# Design review: a minibinder against a TrmB family regulator

The starting design is a helical minibinder of 69 residues that lays its first two helices against a helical face of the target, a TrmB family transcriptional regulator from Lactobacillaceae. All structures and outcomes here are computed predictions, untested by experiment.

Target sequence: MLNQDIYSFIAESSEGVSVKEINAKFKEHSQGTISGLLNGMVNEQRIERPKRGFYKVTDQASLSKKGSPLEALLINARKLKTTLNYRNDKLSVEQLEDLVTGRRLLDDFIASLENEIKG

Starting design: MNKKLDKNIHKFAKNIFIVVQHKLPSKKILKQIQKILKYMVKLSSEPGIKKSIKEAIKILKKIEKKKYS

The predicted pose of the binder on its target:
């Protein structure tokens, strides 16, 4: 898929790539075709144009550089759960109940995300 | 309250919007996110983070109602 190939090429550089480099890499396709795909990906917020003639993967997409956005969310959910395992005998009963409930909800959520990623 | 907790709550909320903008998750997952965020509001010590999470819950609720109701 040409749009996936262009996206992957842009994603290889954290600083982004110039439109000149993109056209050179995919020169078997017209500049109009490439420009249309780039504009589509900008509208979908998968890439951004930080300056004229340059494209980079958005900060949102760069958070999941090795995986899907769901995988990035799973990693952050696990980190959040680790933080909620904090033990402090200075917490009120209400705070402890909220902490326990939050951890249980995160466990259910993590399991649900794992199923969606596999499914 | 734990400042490390507040940072992780903030990152969790930001990643939720990235996921929703990229591909809307299932109704089940969207409801689970809303429940988790309600407890994160209670646990956060930063007023600015609490306000941002409350706004995030409202936005997610509107998205769920529009797309899944």
């Amino acid at each position: 898929m040409l749009n996936q190939d262009i996206y992957s090429f842009i994603a290889e550089s954290s600083e982004g790539v110039s439109v000149k480099e993109i056209n050179a890499k995919f020169k078997e396709h017209s500049q109009g075709t490439i420009s249309g795909l780039l504009n589509g990906m900008v509208n979908e917020q998968r890439i951004e144009r930080p300056k004229r003639g340059f494209y980079k993967v958005t900060d949102q997409a760069s958070l999941s550089k090795k995986g899907s956005p769901l995988e990035a969310l799973l990693i952050n959910a696990r980190k959040l759960k680790t933080t909620l395992n904090y033990r402090n005998d200075k917490l009120s009963v209400e705070q402890l109940e909220d902490l326990v409930t939050g951890r249980r909800l995160l466990d259910d959520f993590i399991a649900s995300l794992e199923n969606e990623i596999k499914g | 309250m734990n400042k490390k907790l507040d940072k992780n709550i903030h990152k969790f909320a930001k990643n939720i919007f990235i996921v929703v903008q990229h591909k809307l998750p299932s109704k089940k997952i969207l409801k689970q996110i809303q429940k988790i965020l309600k407890y994160m509001v209670k646990l956060s010590s930063e007023p600015g983070i609490k306000k941002s999470i409350k706004e995030a819950i409202k936005i997610l609720k509107k998205i769920e109602k529009k797309k899944y109701s």

On binder helix 1, Phe12 sits among target Leu73, Ala77, Leu80 and Phe109, while Asn8 and Asn15 hydrogen-bond to target Thr83 and Asn76, respectively. On helix 2, binder Ile29, Ile33 and Ile36 gather around target Phe109.

## 1. K11N, N15S and I18Y

Together, K11N, N15S and I18Y in helix 1 are predicted to favor binding. Binder Lys11 only grazes target Asn76, whereas Asn11 makes a backbone hydrogen bond with it. Ser15 keeps its predecessor's hydrogen bond to Asn76 and also fits against target Leu73. Position 18 trades target Leu63 for Pro69 and Ala72. A closer fit around Asn76 may be responsible, but no substitution is isolated. All three enter the parent sequence, the best design so far.

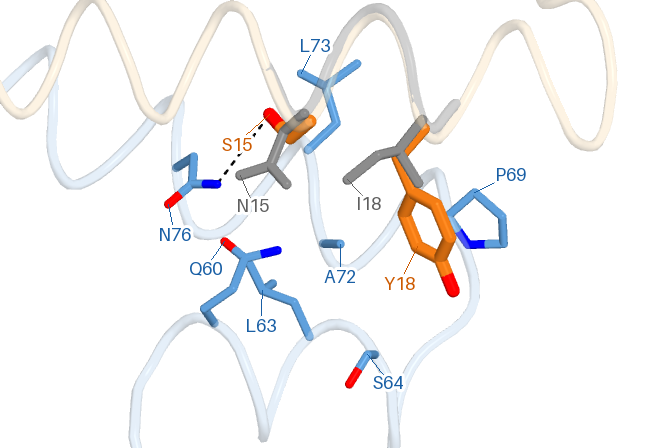
I18Y and N15S near target Leu63, Pro69, Ala72, Leu73 and Asn76, with old side chains gray, new ones orange and target residues blue. Only one of the repeated predictions is pictured each time, with dashes for its possible hydrogen bonds; the discussion ignores those that don't recur across predictions.

## 2. H10K

Introducing H10K leaves predicted affinity about unchanged. Neither side chain at this helix 1 position holds a contact with the target, and the parent sequence stays.

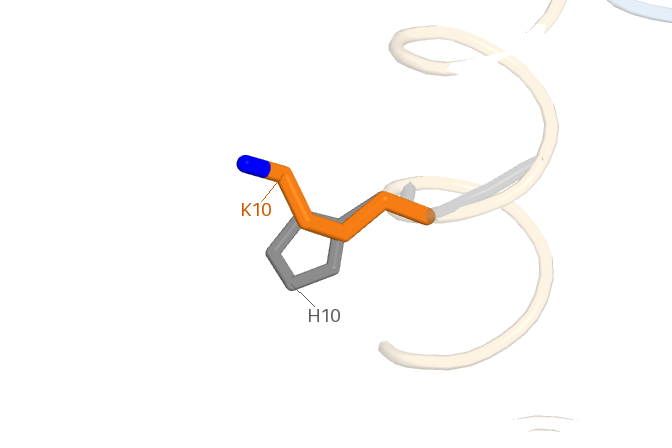
H10K, with the old binder overlaid on the new pose and no target residue close enough to draw.

## 3. Y18L

The Y18L mutant is classed as affinity-neutral in the prediction. Leucine only brushes target Gln60 and Pro69, where tyrosine rests against Pro69 and Ala72. The ring therefore seems dispensable, although Tyr18 stays in the parent sequence.

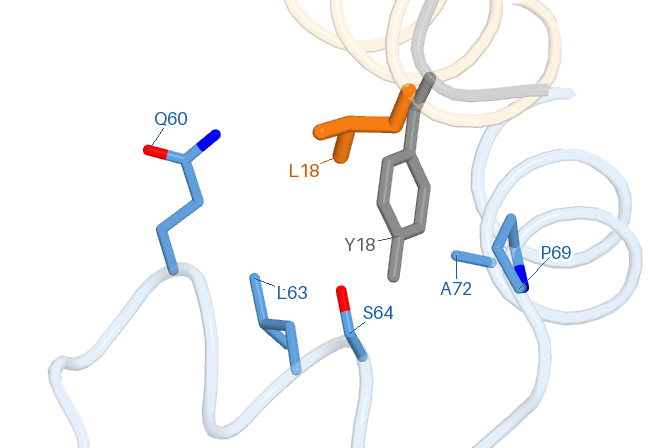
Y18L beside target Gln60, Pro69 and Ala72.

## 4. F12M, Q32Y and L43W

The variant with F12M, Q32Y and L43W is predicted to perform on par with the parent sequence. Binder Met12 keeps the phenylalanine's partners and adds target Asn76. In helix 2, Tyr32 exchanges a hydrogen bond to target Ser112 for wider packing, and Trp43 leaves target Asp98 to reach Leu84 and Gly102. Gains and losses may cancel, and none is kept.

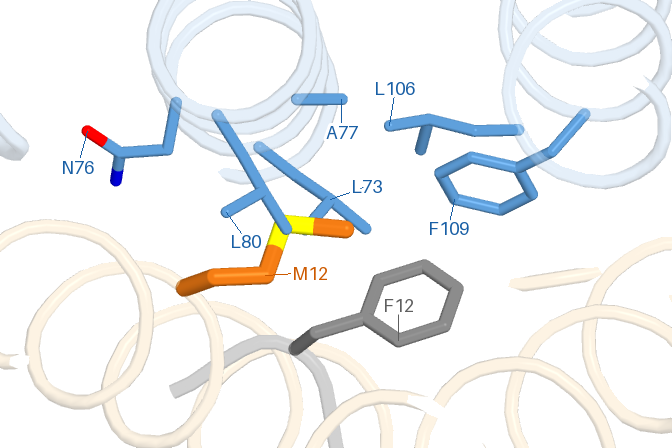
F12M among target Leu73, Asn76, Ala77, Leu80 and Phe109.

## 5. Y39V

Y39V in helix 2 is predicted to favor binding. Tyrosine spans target Asp98, Thr101, Gly102 and Leu105, while valine meets only Asp98. Among other shifts, binder Met1 reaches target Tyr86, binder Lys35 meets target Leu105, and binder Asn8 moves its hydrogen bond from the backbone of target Lys79 to Thr83. Less bulk may let the helices settle better. Val39 joins the parent sequence.

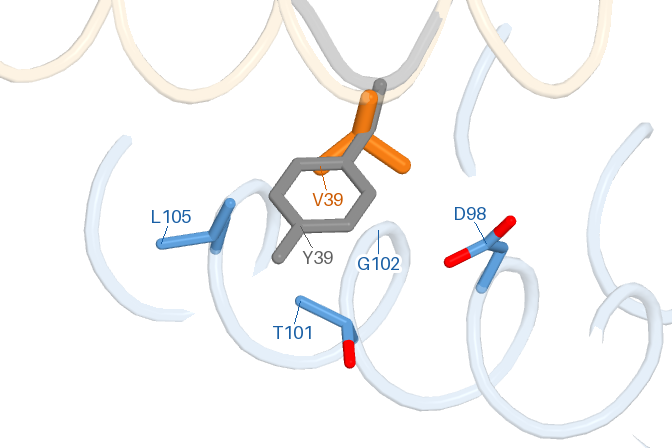
Y39V opposite target Asp98, Thr101, Gly102 and Leu105.

## 6. H22Y

Introducing H22Y makes little difference to computed affinity. Either ring, at the end of helix 1, lies against target Pro69, and binder Tyr18 loses its own contact with that proline. The parent sequence keeps His22.

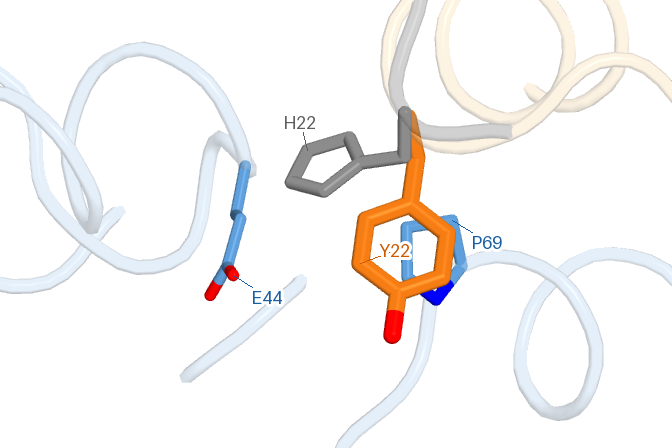
H22Y near target Glu44 and Pro69, with the old binder overlaid on the new pose.

## 7. K4I

K4I is predicted to be affinity-neutral. Early in helix 1, lysine and isoleucine both just skim target Thr83, so a hydrophobic side chain probably has little to bury. It is not kept.

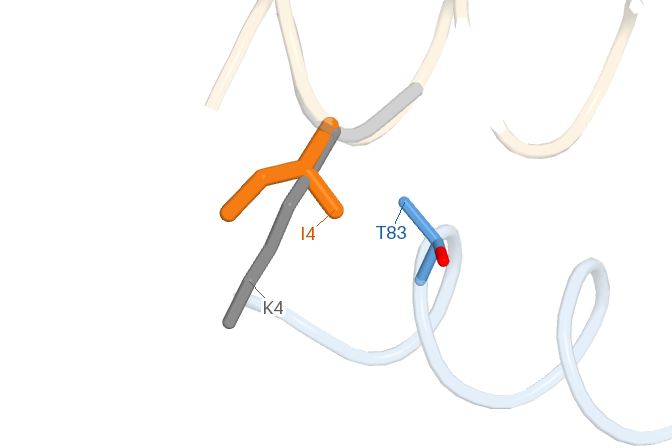
K4I beside target Thr83, with the old binder overlaid on the new pose.

## 8. L5M and I9L

With L5M and I9L, the design is modelled as level with the parent sequence. In helix 1, Met5 extends beyond target Thr83 to Leu84, and Leu9 firms up a faint contact with target Leu80. Binder Asn8 and Asn11 lose their hydrogen bonds to the target, which may offset the added packing. Neither substitution is retained.

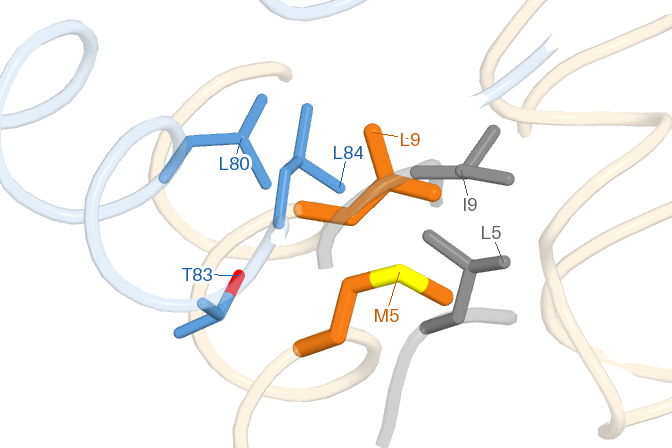
L5M and I9L against target Leu80, Thr83 and Leu84.

## 9. V19M and L43I

V19M and L43I together have a neutral influence on predicted binding. Binder Met19 touches only target Leu70, where valine also meets Pro69 and Leu73. Binder Ile43 preserves the leucine's contacts with target Asp98 and Leu99. Both sites appear to tolerate another hydrophobic residue, and the parent sequence stands.

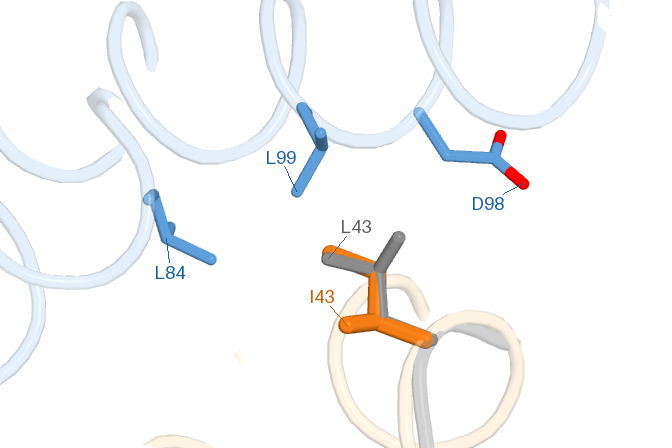
L43I near target Leu84, Asp98 and Leu99, with the old binder overlaid on the new pose.

## 10. I9K, I29L and I33Y

Introducing I9K, I29L and I33Y sharply decreases predicted affinity. Binder Lys9 brings a charged side chain against hydrophobic target Leu80, Leu29 keeps the isoleucine's partners, and Tyr33 reaches past target Phe109 to Leu73. Binder Ser15 loses contact with that leucine, and Asn11 loses its hydrogen bond. A poorly solvated charge or crowding by the ring could explain the drop. All three are discarded.

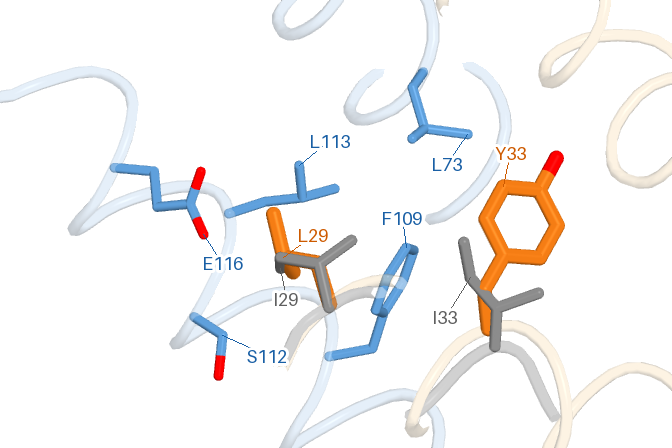
I29L and I33Y with target Leu73, Phe109, Ser112, Leu113 and Glu116.

## 11. H10K and I33S

The H10K and I33S double mutant is predicted to be affinity-enhancing. Binder Lys10 has no lasting target contact, and Ser33 nearly gives up the isoleucine's contact with target Phe109. Meanwhile, binder Phe12, Ile16 and Tyr18 gain packing with target Leu106, Leu73 and Ala72, respectively. Because H10K alone is neutral in an earlier parent sequence, I33S is the likelier cause, perhaps by making room for helix 1 to settle. Both are carried forward.

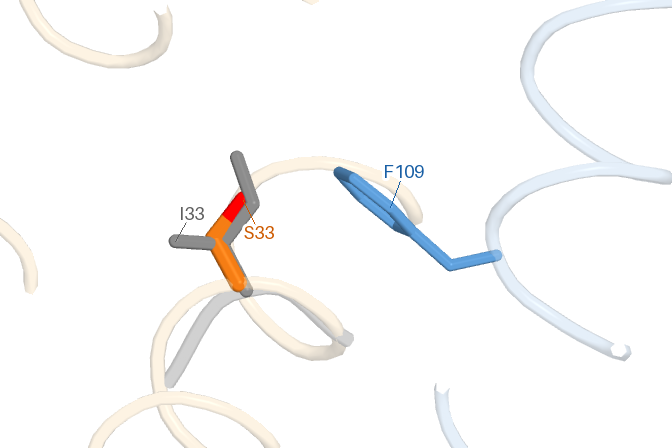
I33S beside target Phe109, with the old binder overlaid on the new pose.

## 12. K14R and F17P

The K14R and F17P variant is expected to perform worse than the parent sequence. Binder Arg14 gains packing and a backbone hydrogen bond with target Gln60, while position 17 stays off the interface. Proline lacks the amide hydrogen a helix needs and may distort helix 1, consistent with binder Asn11 and Ser15 losing some of their hold on target Asn76. The pair is dropped.

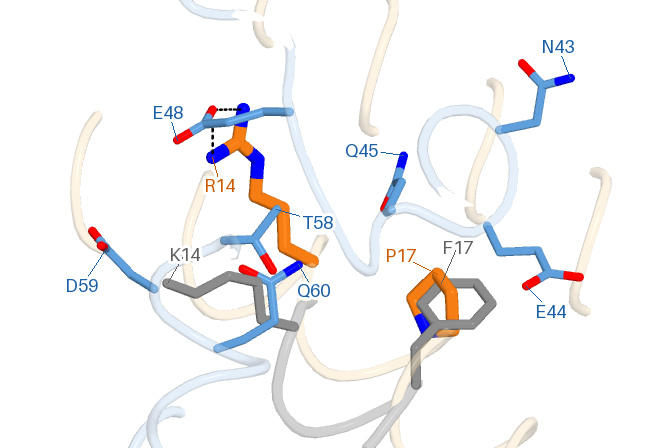
K14R and F17P near target Glu44, Gln45, Asp59 and Gln60.

## 13. K14A and K35R

K14A and K35R are jointly neutral for modelled binding. Binder Ala14 picks up target Gln45 and binder Lys10 forms a salt bridge with target Glu48, but Arg35 loosens helix 2's contact with target Leu105. The new peripheral contacts bring no net benefit, and the parent sequence remains.

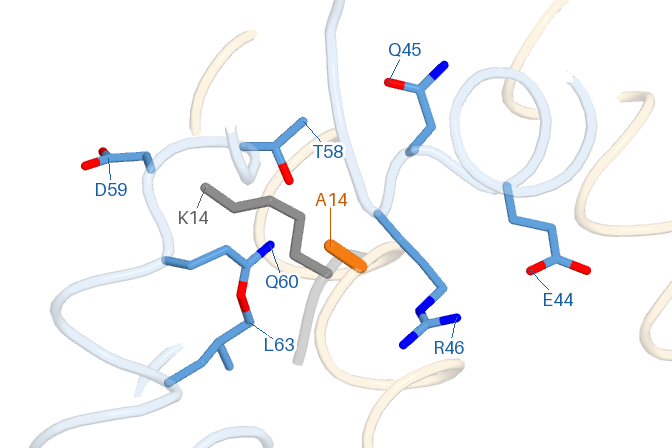
K14A near target Glu44, Gln45, Arg46 and Gln60.

## 14. K4T, N8Y and S33F

Introducing K4T, N8Y and S33F lowers predicted affinity. Binder Thr4, like lysine, scarcely meets target Thr83. Tyr8 lies across target Lys79, Leu80 and Thr83 without the asparagine's hydrogen bond, and Phe33 contacts target Leu73 and Phe109. Binder Asn11 and Ser15 lose their hydrogen bonds to target Asn76. As in design 10, a ring at position 33 may disturb helix 1, though N8Y could also contribute. None is kept.

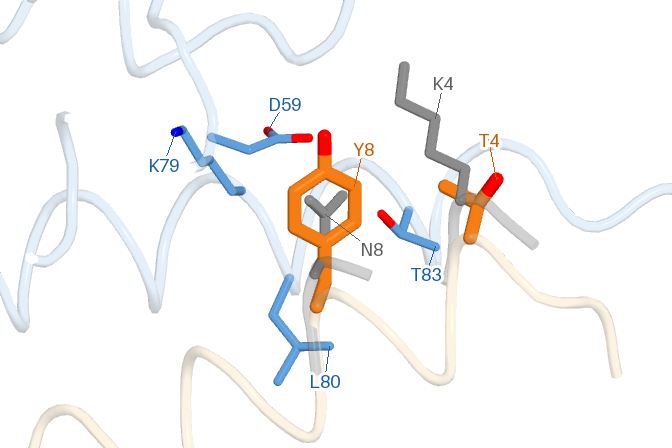
N8Y and K4T beside target Lys79, Leu80 and Thr83.

## 15. Y68F

Y68F is computed to be affinity-neutral. This helix 3 position is off the interface with either ring, and the few contacts gained elsewhere have no evident link to the missing hydroxyl. The parent sequence keeps Tyr68.

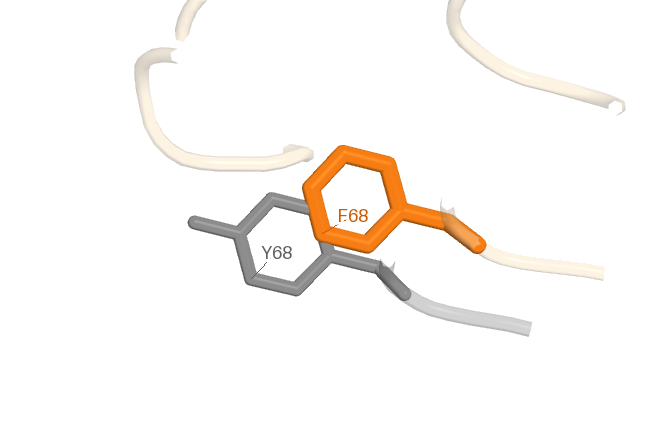
Y68F, with no target residue near enough to show.

## 16. K23E, K28R and L37A

The design carrying K23E, K28R and L37A roughly matches the parent sequence in predicted binding. Glu23, in a binder loop, gains contact with target Leu70. In helix 2, position 28 still only grazes target Ser112, and position 37 stays clear of the target. Losses elsewhere, including binder Ser15's hydrogen bond, may balance the gain. The set is not adopted.

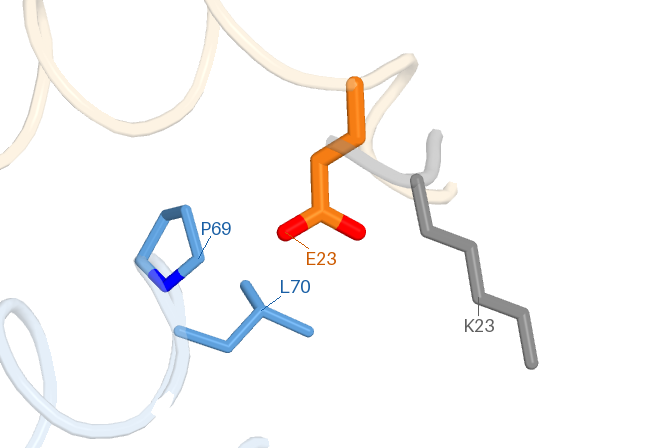
K23E next to target Pro69 and Leu70.

## 17. K4I, H22Y and K23E

Combining K4I, H22Y and K23E has a neutral influence on predicted binding. Binder Ile4 and Tyr22 keep their predecessors' contacts, as they do singly. Unlike lysine, Glu23 lies against target Pro69 and Leu70 and hydrogen-bonds to the latter's backbone. The contacts do not explain why this adds nothing, and the parent sequence is unchanged.

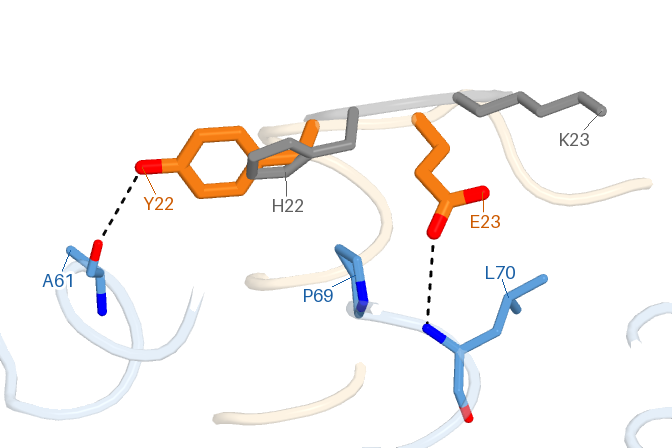
H22Y and K23E with target Ala61, Pro69 and Leu70.

## The final design and what the target wants

The best overall is design 11, which carries H10K, K11N, N15S, I18Y, I33S and Y39V. It is predicted to bind far better than the starting design, and its interface is modelled with confidence.

Final sequence: MNKKLDKNIKNFAKSIFYVVQHKLPSKKILKQSQKILKVMVKLSSEPGIKKSIKEAIKILKKIEKKKYS

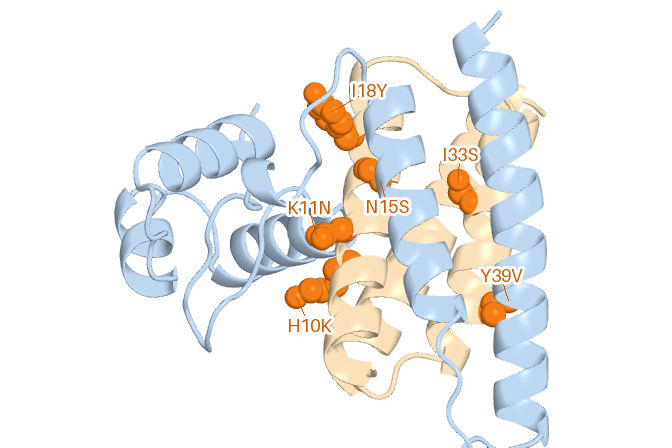
The final complex, with the target pale blue, the binder pale orange and side chains that differ from the start as orange spheres.

The predictions favor hydrophobic cover for the target surface around Leu73, Leu80, Leu106 and Phe109. Binder Phe12, Ile16 and Val19 supply it from helix 1, and Ile29, Ile36, Met40 and Leu43 extend it along helix 2. The hydrophobic exchanges tried at positions 12, 19 and 43 are tolerated in combination, without gain. Beside this core, the predictions favor compact polar residues: binder Asn11 and Ser15 at target Asn76, and binder Asn8 at target Thr83.

Small side chains appear preferable at binder positions 39 and 33. The evidence is direct for Val39 and inferred for Ser33, and both improved designs reduce contact at the substituted position. Extra contacts at the rim, such as those from binder position 23, show no predicted benefit. Aromatic residues at binder positions 8 and 33, lysine at 9 and proline within helix 1 are best avoided, although each appears only alongside other substitutions.